Researcher: A phenylalanine on a target loop stands out at this site on LptE, the LPS assembly lipoprotein of Helicobacter anatolicus. The binder is an 80-residue minibinder.

Target sequence: MKKFFLALTLFFMGCGYYPISHYSKKSLGDLVYVDLRINLSNTESSVELKDILNKAIVARFQRRLAEKDQADSIINLFLRTASDTSIATDTNGFTTFYRVNVEIVFNYENRFGKKGEFANAAYSDYAVSLEDPLITYSNRLEAIKEASIQCIDKFLAQMAYEGR

Starting binder: DEERREMKKLRKELEEVIRELEDVAGDEFGFFVRFVRKDAEQVLNQGNPEAARKLIRFVKKAIRKLREYRDRRRRRRRRQ

Predicted structure:
């Protein structure tokens, strides 16, 4: 039991985002072009949803983002699902917290012709406002951003391993 | 029996306001309509009239907030 718990702890401690971004350069190159698509049959598309997902992309790629003709790799991010589960209720039966589960499919092609696909999932929790549904909406968008960042980090870890 | 009749009336009213919410929400706020329907099912299964009344008031407030939001966005787009 203790040896299993220690091994699990070491597994989590080995997931360092900043070193992973450096190692992913070996597989993706210095510059990337990122194209975002949303699955309209499973999620509500909106300008605000696209905007928050683009912010997640900028947060993780930063200076590596480039125009298509300047990029070493092309990455297609496809938001496949954003689905919510009630995780807390009050005494009246009203949901007070949701968990949004986000699944993103990453398709990449680098300038050496290597192609691949990864599906990553993550979640984030958000509070329900019982006073203002626009606050709940804003909270949900932030939770999707947070979960999307986790999906991108998983992709970058996968690319770092590929680049070893 | 009176409590049963009250709950039947509240169920009807709740269904009406949720349908109105659905019309106002459109595609963008479809997730919110689904949340409300799930909460409504739980509240109605509990058989608590006060919780049902609170949910009805909450849905009515949400309709007003979403209408105001949509109207503000329409005015902004017309000025652009």
């Amino acid at each position: 039991m203790k040896k299993f718990f220690l091994a699990l702890t070491l597994f989590f401690m080995g997931c360092g985002y900043y070193p992973i971004s450096h190692y992913s350069k070996k597989s993706l190159g210095d510059l990337v072009y990122v194209d975002l698509r949303i699955n309209l049959s499973n999620t509500e598309s909106s300008v605000e949803l696209k905007d928050i997902l683009n912010k997640a992309i900028v947060a993780r790629f930063q200076r590596r983002l480039a125009e298509k003709d300047q990029a070493d790799s092309i990455i297609n991010l496809f938001l496949r699902t954003a689905s919510d589960t009630s995780i807390a209720t009050d005494t009246n039966g009203f949901t007070t917290f949701y968990r949004v589960n986000v699944e993103i499919v990453f398709n990449y092609e680098n300038r050496f012709g290597k192609k691949g696909e990864f599906a990553n999932a993550a979640y984030s929790d958000y509070a329900v406002s019982l006073e203002d549904p626009l606050i709940t909406y804003s909270n949900r968008l932030e939770a999707i951003k947070e979960a999307s960042i986790q999906c991108i980090d998983k992709f970058l870890a996968q690319m770092a391993y590929e680049g070893r | 029996d009176e409590e049963r009749r009250e709950m039947k009336k509240l169920r009807k009213e709740l269904e009406e306001v949720i349908r109105e919410l659905e019309d106002v929400a459109g595609d963008e706020f479809g997730f919110f309509v689904r949340f409300v329907r799930k909460d409504a099912e739980q509240v109605l299964n509990q058989g608590n009239p006060e919780a049902a009344r609170k949910l009805i008031r909450f849905v009515k407030k949400a309709i007003r907030k979403l209408r105001e939001y949509r109207d503000r966005r329409r005015r902004r787009r017309r000025r652009q």

Modeller: That residue is the target's Phe94, which lies against the binder's second and third helices. All structures and outcomes here are computed predictions, and none is a measurement.

Researcher: What does the swap Y69M do in the binder's third helix?

Modeller: Predicted binding is essentially unchanged, so the starting design stays. Methionine keeps the tyrosine's contact with target Leu134 but loses its hydrogen bond to Glu48, which appears dispensable.

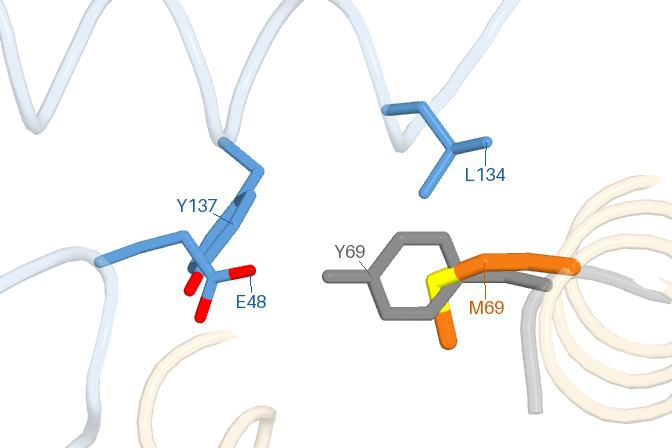
Y69M, with the old side chain gray, the new one orange, and target Glu48, Leu134 and Tyr137 blue. Throughout, dashed lines are the polar contacts of just the one model drawn; a bond that most other predictions lack is treated as absent in the text.

Researcher: And D39N, in the second helix?

Modeller: It ranks worse. Asp39 rests against target Phe94 and hydrogen-bonds to Thr95, including its backbone. Asparagine is similar in size but neutral, and the variant cannot be placed reliably, suggesting that the carboxylate matters.

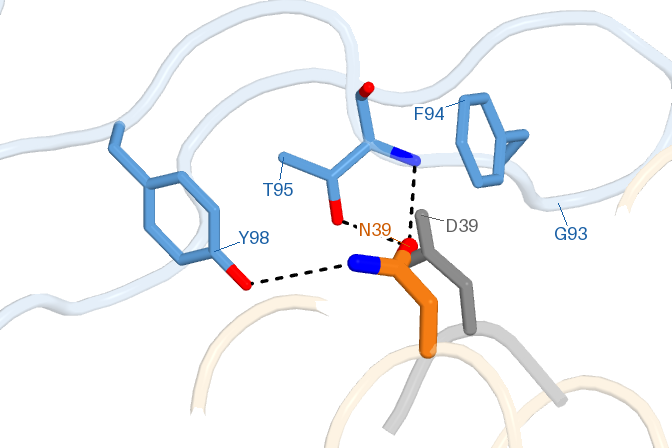
D39N beside target Phe94, Thr95 and Tyr98.

Researcher: How does F35W fare in that helix?

Modeller: It is inferior by the score. Phe35 nestles against target Asp84, Tyr98 and Tyr126. With tryptophan the binding arrangement becomes uncertain, perhaps because the larger ring does not fit.

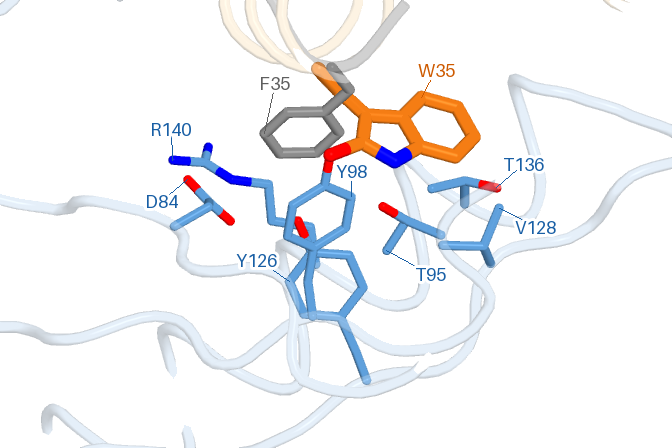
F35W among target Asp84, Tyr98 and Tyr126.

Researcher: What about K54I, in the third helix?

Modeller: It is expected to enhance affinity greatly and becomes the best design so far. Both side chains touch target Phe94, but isoleucine plausibly gives the ring a firmer nonpolar surface than flexible, charged lysine. Elsewhere, binder Phe29 gains contact with target Pro133, Phe31 with Thr136, and Phe32 with Leu130, while binder Lys65 leaves Pro133.

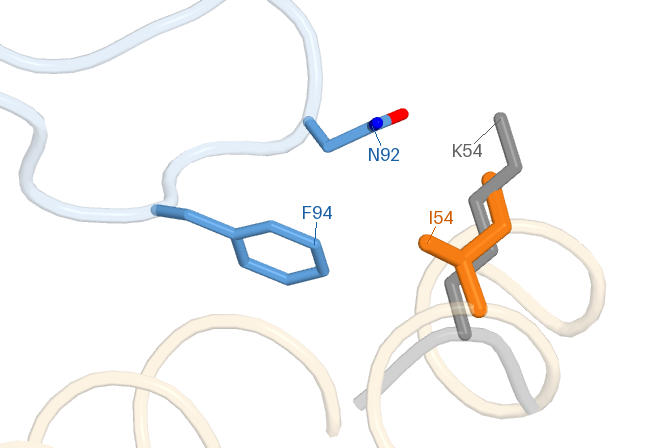
K54I with target Asn92 and Phe94.

Researcher: With Ile54 carried forward, what does A62H do?

Modeller: Predicted binding is sharply reduced. Ala62, in the third helix, sits against target Glu131 and Pro133 and forms a backbone-to-backbone hydrogen bond with Glu131. Histidine yields no dependable placement; its ring probably crowds this close approach.

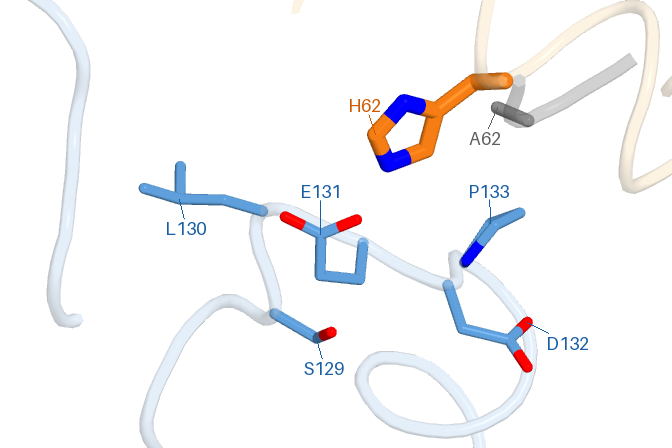
A62H near target Glu131, Asp132 and Pro133.

Researcher: And K38V, in the second helix?

Modeller: That ranks worse than the best design so far. Lys38 only grazes target Ser86 and Tyr98, and valine makes no lasting contact. So little contact hardly explains the decline, though valine's poor fit to helices could contribute.

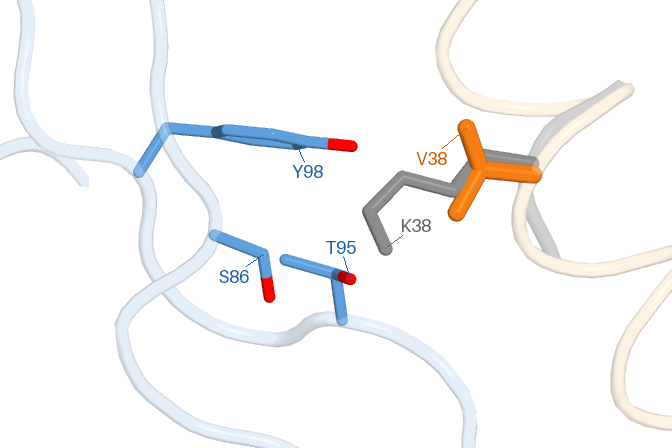
K38V with target Ser86, Thr95 and Tyr98.

Researcher: How does D39E compare?

Modeller: It is far inferior by the score. Glutamate keeps the charge, yet no trustworthy arrangement emerges. Its extra carbon probably carries the carboxylate past the spot where aspartate bonds to target Thr95, so charge alone seems insufficient.

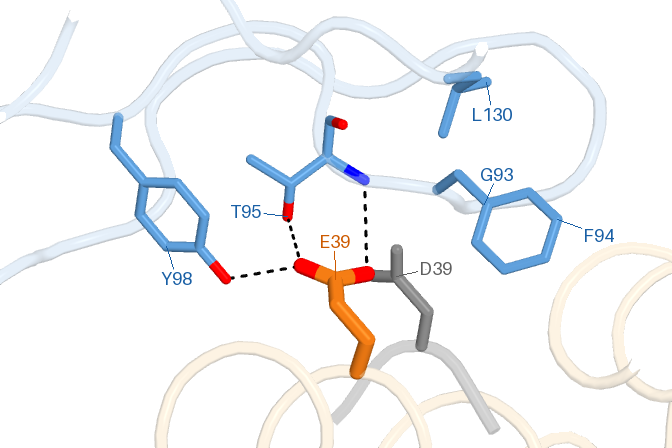
D39E near target Phe94, Thr95 and Leu130.

Researcher: What happens with F58E, in the third helix?

Modeller: It ranks about level and is not kept. Phe58 touches target Phe94, Leu130 and Glu131. Glutamate retains only the Leu130 contact and puts a negative charge near Glu131, while binder Phe35 loses target Thr136. The contacts don't explain why this costs so little, but the ring appears unnecessary.

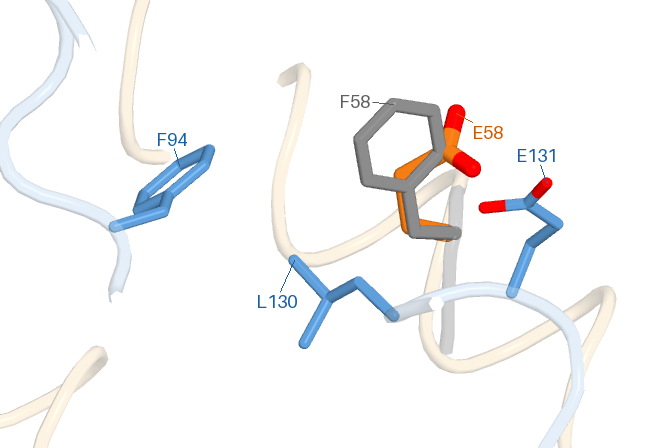
F58E with target Phe94, Leu130 and Glu131.

Researcher: And F29I, in the loop before the second helix?

Modeller: It is expected to reduce affinity substantially. Phe29 covers target Pro133, Leu134 and Tyr137, and with isoleucine the complex is no longer predicted with confidence. A smaller, branched side chain may be unable to span the patch as a flat ring does.

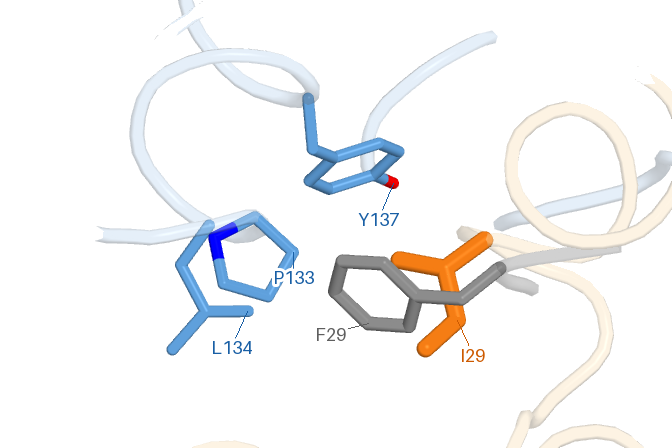
F29I against target Pro133, Leu134 and Tyr137.

Researcher: What does A51S do in the third helix?

Modeller: Predicted binding stays about the same, and alanine remains. Ala51 touches target Asn92 and Phe94. Serine adds a hydrogen bond to Asn92 but gives up Phe94, possibly an even trade.

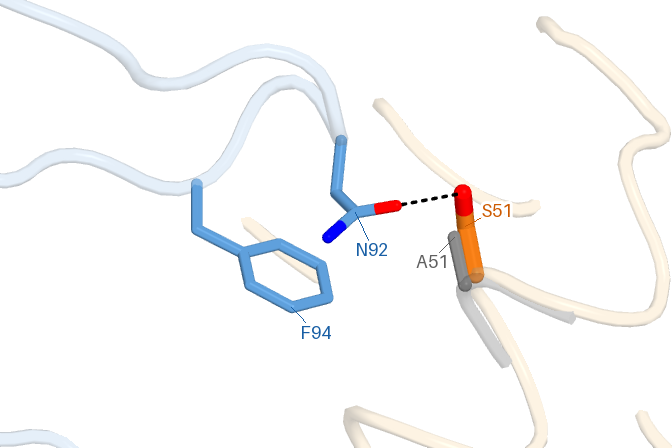
A51S beside target Asn92 and Phe94.

Researcher: What about R34M, in the second helix?

Modeller: This variant ranks far worse. Arg34 forms a salt bridge with target Glu44, despite lying near the positive Arg140. Methionine holds no stable contact, and the three contacts that binder Phe29, Phe31 and Phe32 gained with K54I disappear. The arginine may help position that aromatic cluster.

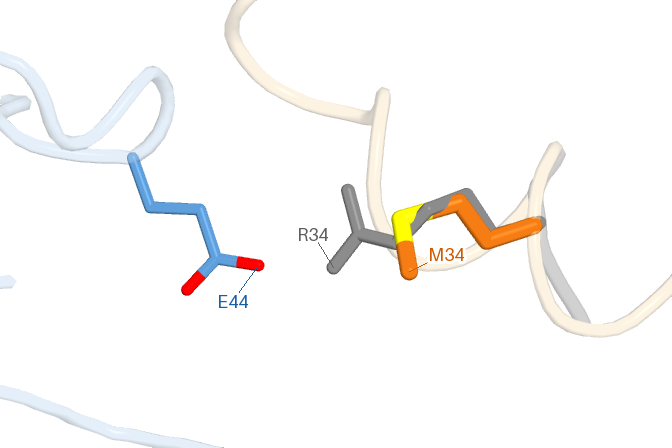
R34M with target Glu44.

Researcher: How does A62M fare?

Modeller: It is inferior by the score. Methionine keeps target Pro133 but loses both the packing and the backbone bond with Glu131. Binder Glu28, Phe32 and Lys61 gain contacts, yet Phe29 loses target Pro133 and Leu134, and Phe31 loses Thr136. The added bulk seems to shift the interface.

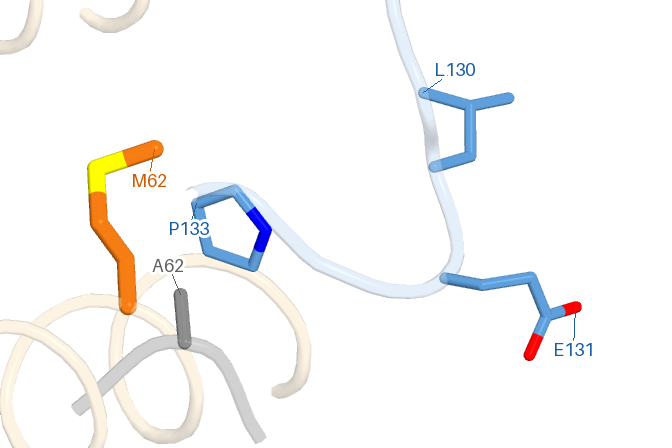
A62M near target Leu130, Glu131 and Pro133.

Researcher: And D39Q?

Modeller: Predicted binding is greatly reduced, and the binder's placement is uncertain. Glutamine is both longer than aspartate and uncharged. All three replacements suggest that bonding to target Thr95 depends on a short reach and a carboxylate together.

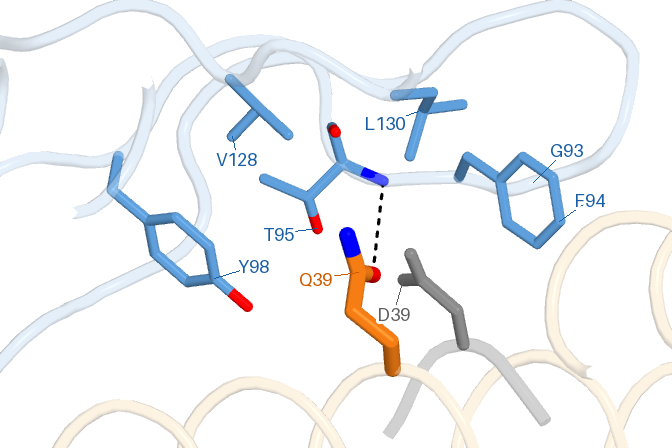
D39Q beside target Phe94, Thr95 and Leu130.

Researcher: What does V36K do in the second helix?

Modeller: It ranks much worse. Val36 just brushes target Leu130, and lysine finds no persistent partner. Binder Phe32 also loses Leu130, Asp39 loses a hydrogen bond to target Thr95, and Ala51 loses Asn92. A long, charged side chain may disturb the packing that supports these residues.

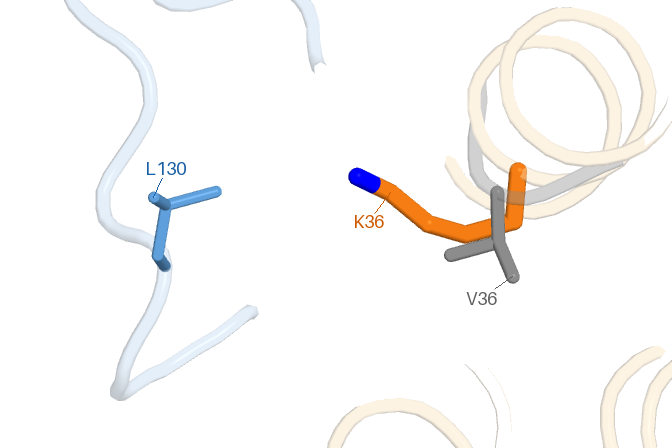
V36K with target Leu130.

Researcher: How does A62R compare?

Modeller: It is expected to reduce affinity markedly. Arginine could in principle pair with target Glu131, but no reliable arrangement replaces alanine's snug fit. As with histidine and methionine, lack of room is the likely problem.

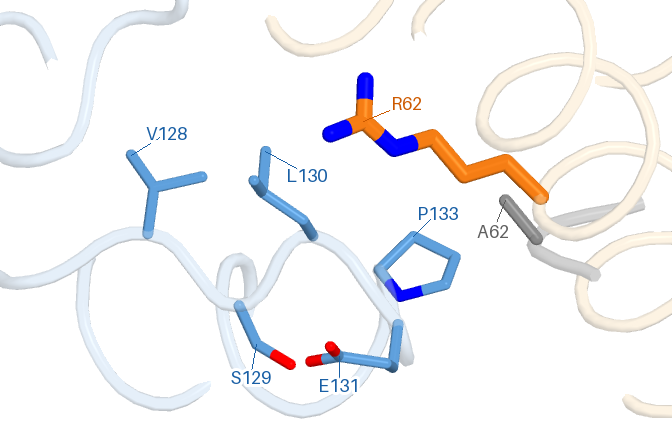
A62R near target Leu130, Glu131 and Pro133.

Researcher: And F58K?

Modeller: It ranks better and is kept. Like phenylalanine, lysine touches target Phe94, Leu130 and Glu131, and it adds a salt bridge to Glu131. Binder Asp39 gains target Leu130, while Phe35 loses Thr136. Lysine's carbon chain probably substitutes for the ring while its charged tip adds attraction, although glutamate's level result warns that charge is not the whole explanation.

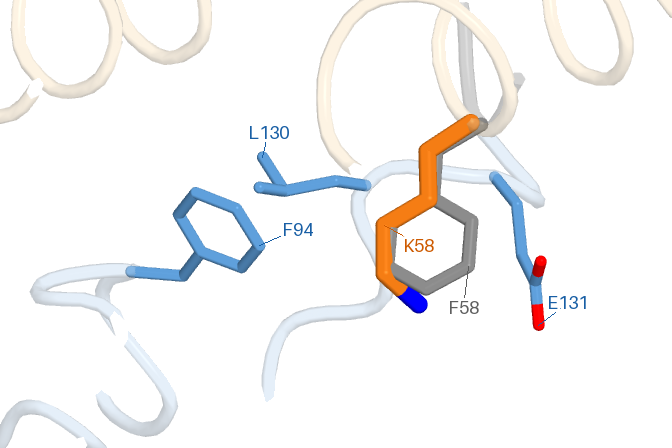
F58K with target Phe94, Leu130 and Glu131.

Researcher: Which design is best overall?

Modeller: The one carrying K54I and F58K. It ranks far better than the start, and its interface is predicted with confidence.

Final binder: DEERREMKKLRKELEEVIRELEDVAGDEFGFFVRFVRKDAEQVLNQGNPEAARILIRKVKKAIRKLREYRDRRRRRRRRQ

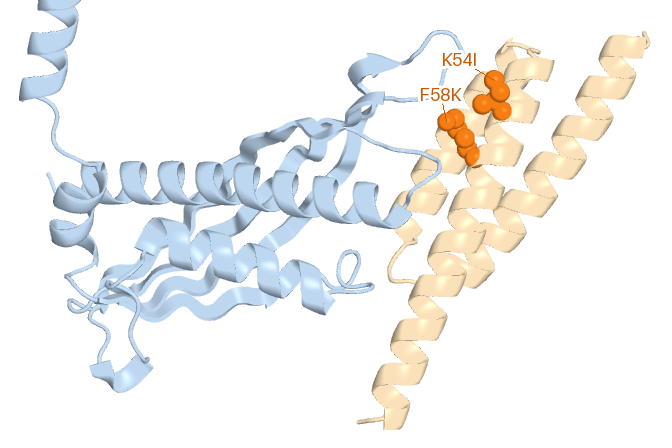
The whole final complex, with the target pale blue, the binder pale orange, and the changed side chains Ile54 and Lys58 as orange spheres.

Researcher: What does this target want from a binder?

Modeller: The predictions favor nonpolar cover for target Phe94, from binder Ile54 alongside Val43, Ala51 and Leu55, with a short carboxylate at binder position 39 bonding to target Thr95. They favor phenylalanine at binder position 29, over target Pro133, Leu134 and Tyr137, and at 35, against Tyr98 and Tyr126. Binder Phe31 and Phe32 extend that aromatic surface, though neither is varied here.

Near target Glu131, they favor lysine at binder position 58 and a small alanine at 62. Arginine is preferred over methionine at 34, although its salt bridge to target Glu44 is absent from the final model. Binder positions 51 and 69 tolerate serine and methionine, respectively.

The swaps to avoid, by these predictions, add bulk at binder positions 35 or 62, trade the ring at 29 for isoleucine, or lengthen or neutralize Asp39. Lysine at 36 and valine at 38 are also disfavored, so even residues that scarcely reach the target deserve care.